The surface this antibody covers on CutA, the divalent-cation tolerance protein of Limisphaera ngatamarikiensis, takes in a proline-containing loop, neighbouring strands bearing aromatic and acidic side chains, and the edges of two helices. All structures and binding outcomes here are computer predictions, not measurements.

The target sequence: MQRTRDVVVVLITAPDLETARKLARGALEARLVACVNLVPGVESHYWWEGRLEQGQEVLMICKTVRTQLTLLEGWIRREHPYQVPEFLVLPVQAGFEGYLDWVRAECVGAEGGIALGGSTGRA

The starting antibody Fv: VH: QVQLQQSGAELVKPGASVKLSCKASGYSFLYLNMHWVKQRPGQGLEWIGEIYPKYDEINYNQIFEGKATLTVDKSSTTAYLQLSSLTSEDSAVYYCARGQRHSPSMAYWGQGTSVTVSS VL: DIVMTQSPSSLTVTAGEKVTMTCKSSQSLLSSKSSFSDLTWYQQIPGQPPKLLIYWASTRHSGVPDRFTGSGSGTDFTLTISSVQAEDLAVYYCQNLVSTPYTFGVGTKLELK

Backbone model:
Amino acid sequence: MQRTRDVVVVLITAPDLETARKLARGALEARLVACVNLVPGVESHYWWEGRLEQGQEVLMICKTVRTQLTLLEGWIRREHPYQVPEFLVLPVQAGFEGYLDWVRAECVGAEGGIALGGSTGRA
Amino acid sequence: QVQLQQSGAELVKPGASVKLSCKASGYSFLYLNMHWVKQRPGQGLEWIGEIYPKYDEINYNQIFEGKATLTVDKSSTTAYLQLSSLTSEDSAVYYCARGQRHSPSMAYWGQGTSVTVSS
Amino acid sequence: DIVMTQSPSSLTVTAGEKVTMTCKSSQSLLSSKSSFSDLTWYQQIPGQPPKLLIYWASTRHSGVPDRFTGSGSGTDFTLTISSVQAEDLAVYYCQNLVSTPYTFGVGTKLELK
Repeated sequence: MQRTRDVVVVLITAPDLETARKLARGALEARLVACVNLVPGVESHYWWEGRLEQGQEVLMICKTVRTQLTLLEGWIRREHPYQVPEFLVLPVQAGFEGYLDWVRAECVGAEGGIALGGSTGRA
Repeated sequence: QVQLQQSGAELVKPGASVKLSCKASGYSFLYLNMHWVKQRPGQGLEWIGEIYPKYDEINYNQIFEGKATLTVDKSSTTAYLQLSSLTSEDSAVYYCARGQRHSPSMAYWGQGTSVTVSS
Repeated sequence: DIVMTQSPSSLTVTAGEKVTMTCKSSQSLLSSKSSFSDLTWYQQIPGQPPKLLIYWASTRHSGVPDRFTGSGSGTDFTLTISSVQAEDLAVYYCQNLVSTPYTFGVGTKLELK
């Protein structure tokens, strides 16, 4: 198990699975994230305009590196249908070394990044 | 409580300028677009434009470019609509309205400011 | 610009009747960012600011009575009031929110006999 300061998880919610898939695909193609898990069936409870409301959403669990966060946030601001989207960064304390290295390699980017160590694709 | 409090009625002469204010309270002002909408007496609604206060990002309806100027004062959470070179066609009620967190649809509206351009 | 065409221009009905009004856009209002149509309905009672009724074509805004129903997608949209009440006397506007300028329809005026 490797301790890390540069790998992060980003939580994003989307209004439905189709939107979540579109956001995930775009972020992956832009090399802003290495992986996105989509969790449908999320029931969000929140205060809105002085009322307690609820809705169904899809949770996106993104794995990326700190150096991509500014670009990812900008991309989400442009591409997310919400005016104020959820975008929460959680530090990763530690993980399996091979997985962390894979995350780093995939986020170095299509623009000329070099895939390093353990760059077997995940299906 | 979300509240949009607009400035009072204006009686102005042709060729003058006027600056209308919309004081926002009860929400995080910087991160939701403020829209401005014109309604002439007995007429429908016209979208003037929107401003995103955090970055002063503005989209105008092109028919109001040169006529309308949108600004904000972040410290007072106040949005402004300035109308220049006033004519009788500018006599209307002007609304500010705020979008929602999930949608740009305008869920909150100010009470409106009447502008009368007297010849 | 996207042109929003509302019909009819006015309706005169008796309280309790079902009314239907339409809004057609010159271009698709399907969002490039979501699976929804960015079509919004407002109610304006004389002398008052507009009130949000429906957004995303069919999502009722909080506090809007169940008798208001939005439907349609793409270019053809309908607002239905299942049983008109006296307080529903208003002008109803649709608005494009898919692209700027965020154009309105000219409105449908609902009157009671």

Residues are numbered sequentially along each chain, not by an antibody scheme. Each candidate is made from, and compared with, the template: the best design so far.

What happens with glutamine in place of light-chain Ser32 and glutamate in place of light-chain Ser34? The backbone of Ser32 hydrogen-bonds to target Lys22, while Ser34 rests against target Pro81. Predicted affinity falls sharply, and no reliable pose emerges. Larger side chains may crowd this close approach, but neither swap can be singled out.

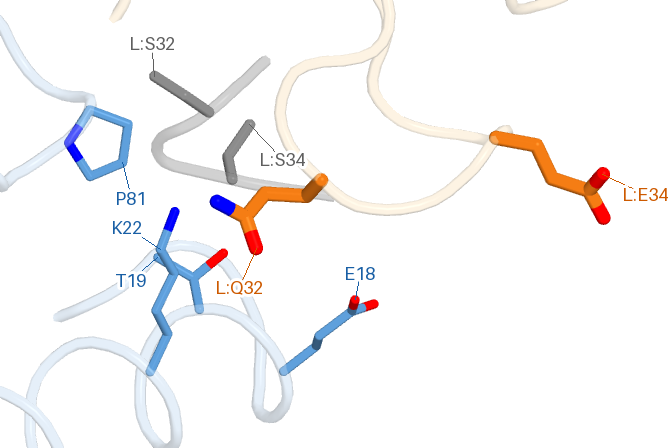
Light-chain Gln32 and Glu34 are overlaid on the earlier pose near target Glu18, Thr19, Lys22 and Pro81, with old side chains gray, new ones orange and target residues blue. Dashes in these pictures mark polar contacts in a single prediction; the text goes by what most predictions agree on, which may be fewer bonds.

How does methionine fare in place of light-chain Phe36, whose ring lies against target Pro15? Computed binding is about the same, so the template stays. Methionine only grazes target Asp16, suggesting that the ring's contact is dispensable.

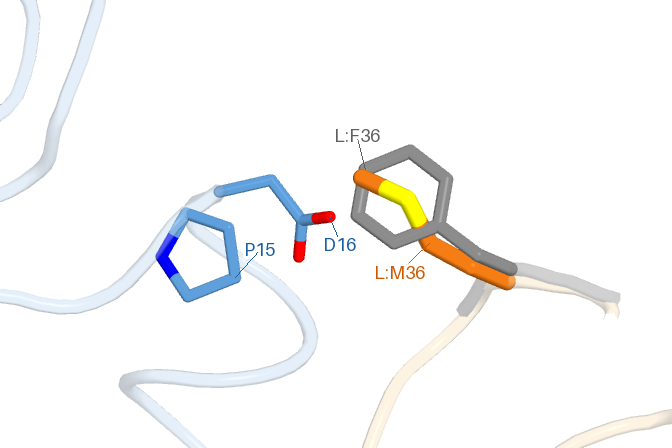
Methionine replaces light-chain Phe36 beside target Pro15 and Asp16.

What about asparagine in place of light-chain Thr59, which has no lasting contact with CutA? The candidate comes out roughly level in the prediction and is not kept. Asparagine makes no steady contact either, which probably explains the indifference.

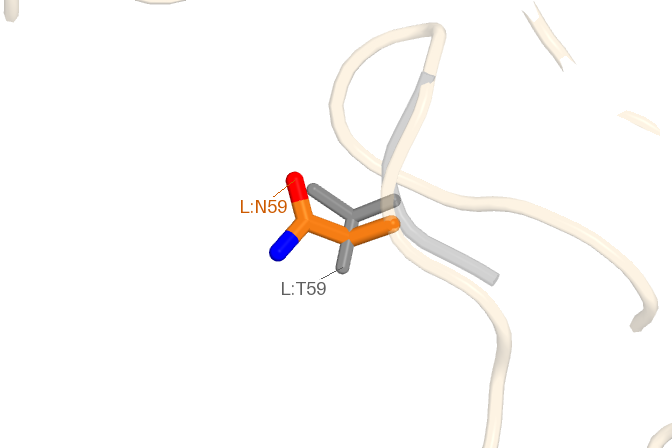
Asparagine replaces light-chain Thr59, with no target residue close enough to show.

What follows from tryptophan in place of heavy-chain Glu57 and tyrosine in place of heavy-chain Gln100? The glutamate forms a salt bridge with target Arg77, and the glutamine leans on target Trp48. Computed binding goes down steeply, leaving no dependable picture of the complex. The bulky rings may be hard to accommodate, though their effects cannot be separated.

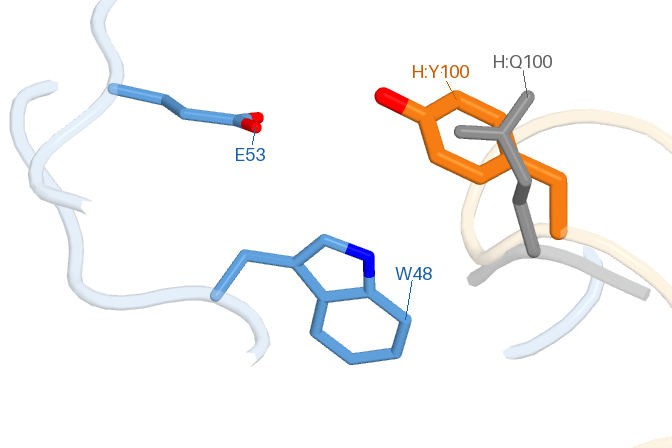
Tyrosine replaces heavy-chain Gln100 near target Trp48 and Glu53.

What does lysine do in place of heavy-chain Tyr108, which both touches and hydrogen-bonds to target Glu49? Predicted affinity rises, and this candidate becomes the template. Lysine keeps the contact without the hydrogen bond. Its positive charge plausibly suits the acidic Glu49, already paired with heavy-chain Arg98, although no new salt bridge appears.

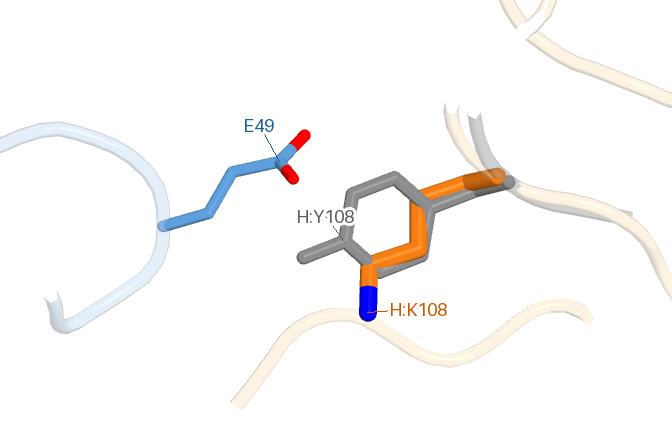
Lysine replaces heavy-chain Tyr108 next to target Glu49.

How does the design respond to lysine in place of heavy-chain Tyr31 and serine in place of heavy-chain His102? Tyr31 merely brushes target Gln83 and Val84, whereas His102 nestles against target Tyr46 and Tyr82. This pair comes out far behind in the prediction, with no trustworthy pose. Serine may be too small to reach those tyrosines, but the lysine could also be responsible.

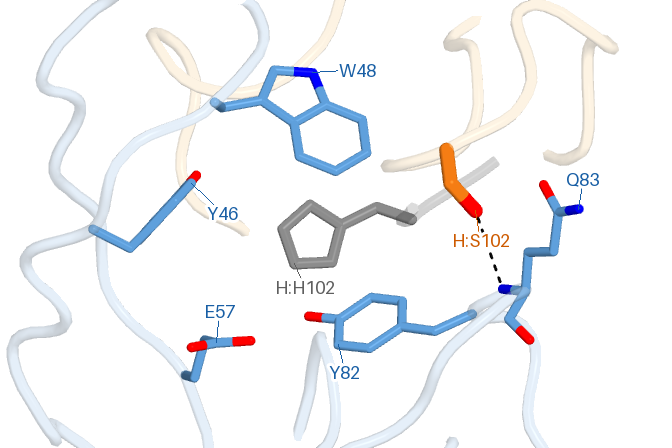
Serine replaces heavy-chain His102 among target Tyr46, Trp48, Glu57, Tyr82 and Gln83.

What comes of tyrosine in place of heavy-chain Phe29, glutamine in place of heavy-chain Glu57 and methionine in place of light-chain Phe36? Phe29 has no steady target contact, the glutamate pairs with target Arg77, and Phe36 now touches target Pro15 and Asp16. Computed binding goes up, and all three swaps enter the template.

Met36 sits against Pro15, while Tyr29 and Gln57 have no regular partner on CutA. Heavy-chain Asn33, Tyr52 and the Gln100 backbone gain hydrogen bonds to target Gln83, as some contacts with target Arg77, Tyr46 and Glu53 disappear. The antibody may be settling around Gln83. No single swap earns the credit, but the Arg77 salt bridge looks expendable.

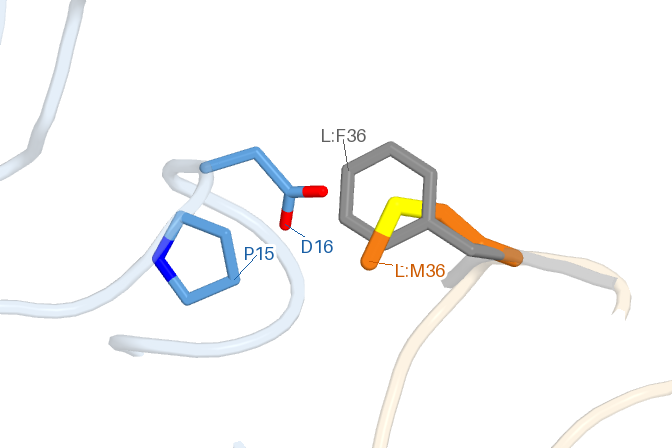
Methionine stands in for light-chain Phe36 near target Pro15 and Asp16.

Where do glycine in place of heavy-chain Leu32 and phenylalanine in place of heavy-chain Tyr55 lead? Leu32 presses on target Trp48, and Tyr55 skims target Arg77. The candidate comes out behind in the prediction. Phe55 still skims Arg77, while Gly32 has no steady contact. Heavy-chain Val2 and Ser28 gain contacts around target Glu49, perhaps too little to offset removing the leucine side chain or the tyrosine hydroxyl.

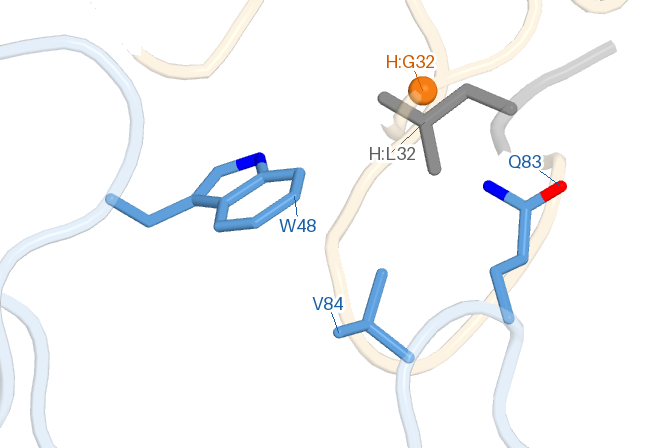
Glycine replaces heavy-chain Leu32 near target Trp48, Gln83 and Val84.

What if glycine in place of heavy-chain Leu32 comes with arginine in place of heavy-chain His102? In the template, these residues touch target Trp48 and Tyr82, respectively. Predicted affinity rises, and both swaps are carried forward.

Arg102 lies against Tyr82 and hydrogen-bonds to both it and target Tyr46. Gly32 only brushes the target, while heavy-chain Ser28 and Arg98 add contacts around Trp48 and Glu49. Arginine's reach and hydrogen-bond donors offer a likely explanation, since glycine also appeared in the previous candidate, but neither swap is tested alone.

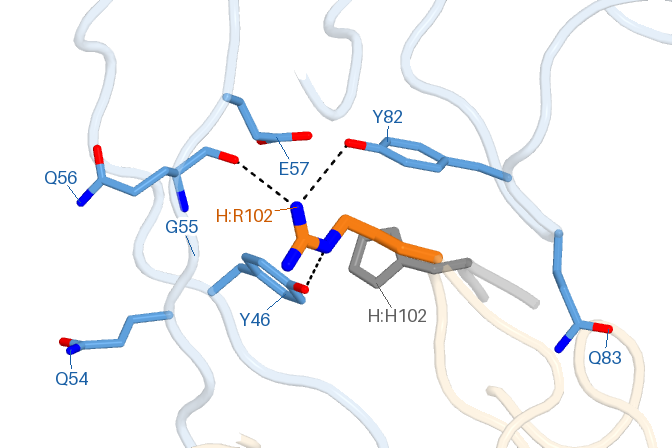
Arginine replaces heavy-chain His102 beside target Tyr46, Tyr82, Gln83 and the stretch from Gln54 to Glu57.

How do methionine in place of heavy-chain Tyr29 and leucine in place of heavy-chain Gln100 perform? Tyr29 lightly touches target Glu49, and Gln100 bonds to target Gln83 through its backbone. The pair comes out ahead in the prediction and joins the template.

Leu100 preserves that backbone bond, and Met29 has no persistent contact. Heavy-chain Tyr27 now meets Glu49 and light-chain His61 hydrogen-bonds to target Glu53, while heavy-chain Ser28 loses its contacts. The benefit may be indirect, as the swapped residues' own contacts do not explain it.

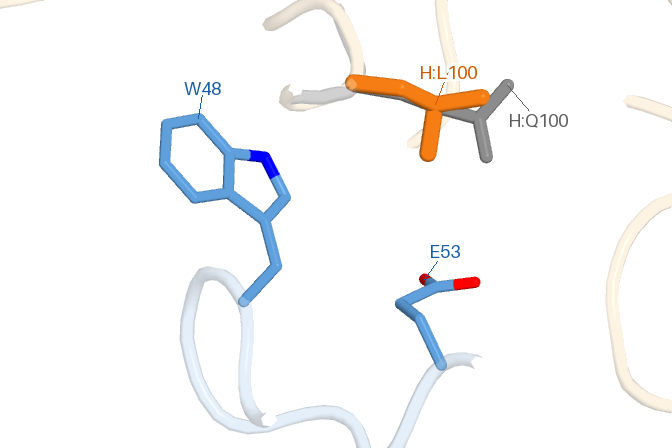
Leucine replaces heavy-chain Gln100 near target Trp48 and Glu53.

What is the effect of methionine in place of heavy-chain Arg101 and tryptophan in place of light-chain Ser62? Arg101 fits against target Tyr46, Trp48 and Val84, forms a salt bridge with target Glu57, and bonds to the backbone of target Gln83 and Val84. Ser62 hydrogen-bonds to target Arg51 and Glu53. Computed binding drops a long way.

Methionine retains the packing and backbone-to-backbone bonds but loses the salt bridge and the side-chain bond to Val84. Trp62 trades serine's hydrogen bonds for contact with target Gln54. Packing apparently cannot replace the polar interactions at one or both sites.

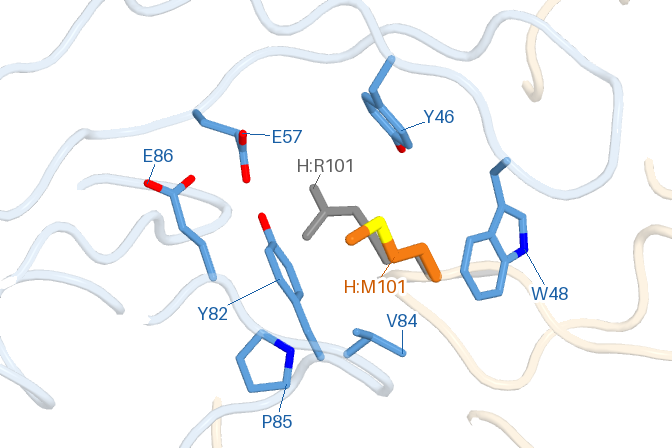
Methionine replaces heavy-chain Arg101 amid target residues including Tyr46, Trp48, Glu57 and Val84.

What changes with serine in place of heavy-chain Asn33 and tyrosine in place of light-chain Lys33? The asparagine hydrogen-bonds to target Gln83; the lysine bonds to the backbone of target Arg78 and lies along Glu79 and Pro81. Predicted affinity falls. Serine still bonds to Gln83, and tyrosine keeps the packing and reaches target Arg122, but the Arg78 bond is gone. Lysine's charge may better suit this helix end, though serine could share the blame.

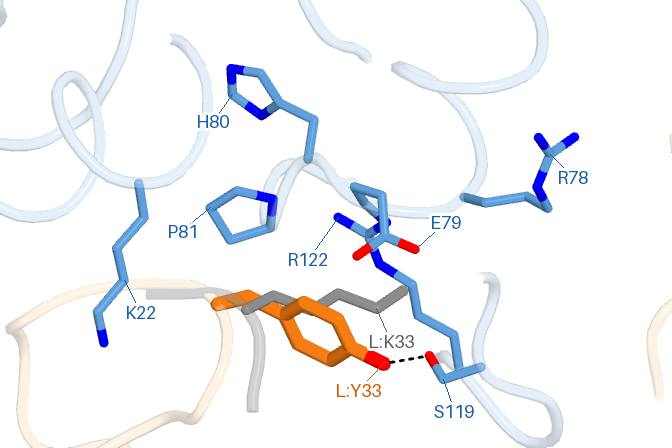
Tyrosine replaces light-chain Lys33 near target residues including Arg78, Glu79, Pro81 and Arg122.

What happens in the heavy chain with histidine in place of Arg102, proline in place of Ser103 and arginine in place of Pro104? Arg102 bonds to target Tyr46, Tyr82 and the Gln56 backbone. Ser103's backbone bonds to target Gln83, which Pro104 also touches. The candidate lands far behind in the prediction, and its pose is uncertain. Moving a proline may reshape the loop, on top of any cost of losing Arg102.

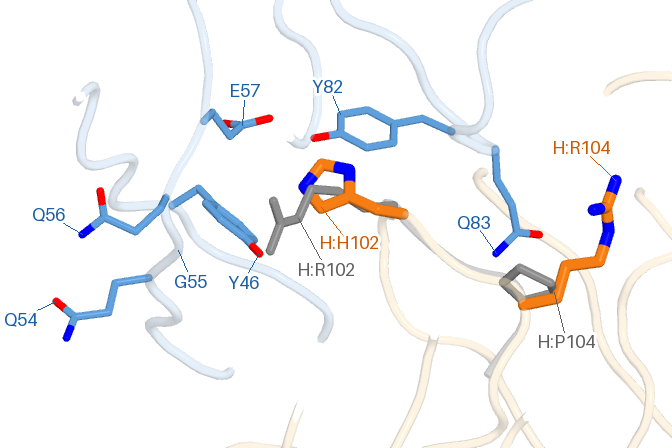
Heavy-chain His102 and Arg104 replace arginine and proline near target residues including Tyr46, Gln56, Tyr82 and Gln83.

How about histidine in place of both heavy-chain Leu100 and Arg102? Leu100 supplies a backbone bond to target Gln83, and Arg102 links target Tyr46, Gln56 and Tyr82. Computed binding goes down sharply. His100 bonds to target Glu53 instead, and heavy-chain Asn33 also lets go of Gln83. His102 touches Tyr82 without any of arginine's hydrogen bonds. Either set of losses could account for the decline.

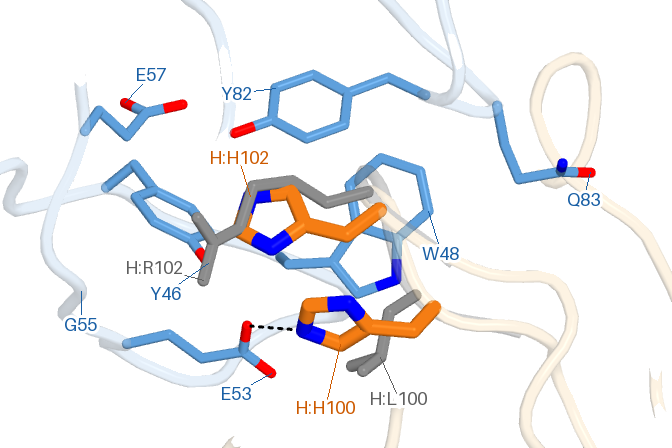
Histidines replace heavy-chain Leu100 and Arg102 near target residues including Tyr46, Glu53, Tyr82 and Gln83.

What results from isoleucine in place of heavy-chain Gly32, histidine in place of heavy-chain Arg102 and asparagine in place of light-chain Ser37? Gly32 grazes target Gln83, Arg102 holds target Tyr46, Gln56 and Tyr82, and Ser37 has no stable contact. Predicted affinity falls steeply.

Ile32 meets target Trp48 and Val84, Asn37 remains unengaged, and His102 keeps only the Tyr82 packing. Heavy-chain Gly99 also loses its backbone bond to Trp48. Histidine at 102 recurs in three large declines, pointing to the value of arginine's hydrogen bonds, although other swaps always accompany it.

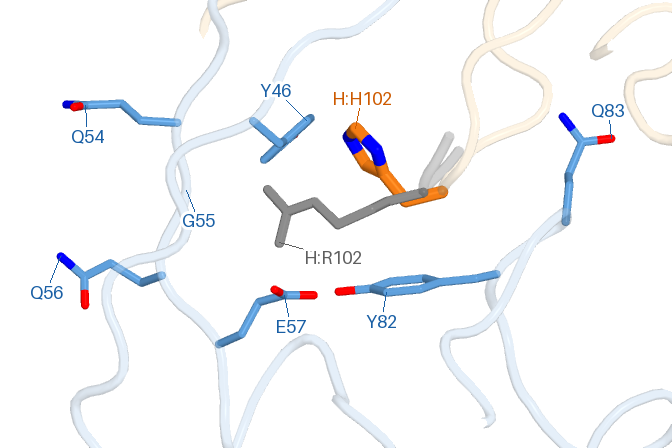
Histidine replaces heavy-chain Arg102 near target residues including Tyr46, Gln56 and Tyr82.

The best design overall is the template that emerges when Met29 and Leu100 join the heavy chain. It also carries heavy-chain Gly32, Gln57, Arg102 and Lys108, plus light-chain Met36. It comes out far ahead of the start in the prediction, with a confidently modelled interface.

Its sequence: VH: QVQLQQSGAELVKPGASVKLSCKASGYSMLYGNMHWVKQRPGQGLEWIGEIYPKYDQINYNQIFEGKATLTVDKSSTTAYLQLSSLTSEDSAVYYCARGLRRSPSMAKWGQGTSVTVSS VL: DIVMTQSPSSLTVTAGEKVTMTCKSSQSLLSSKSSMSDLTWYQQIPGQPPKLLIYWASTRHSGVPDRFTGSGSGTDFTLTISSVQAEDLAVYYCQNLVSTPYTFGVGTKLELK

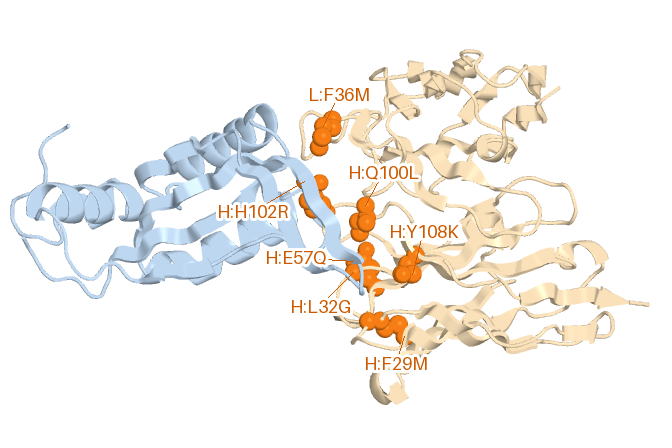
The final complex shows CutA in pale blue and the antibody in pale orange, with side chains that differ from the start as orange spheres.

The predictions favor a binder centred on the third heavy-chain binding loop, with long, positively charged hydrogen-bond donors at 101 and 102. Arg101 combines packing against aromatic rings with a salt bridge to target Glu57, while Arg102 reaches target Tyr46, Gln56 and Tyr82. Around them, heavy-chain Asn33 and the backbones of Leu100 and Ser103 hold target Gln83, and positive charge at heavy-chain 98 and 108 appears to suit target Glu49.

On the light chain, the favored pattern keeps small polar residues at 32, 34 and 62 and lysine at 33, while 36 accepts methionine or phenylalanine. The changes to avoid, all inferred from combined swaps, are giving up either central arginine, putting a ring at heavy-chain 100, moving that loop's proline and enlarging those light-chain serines.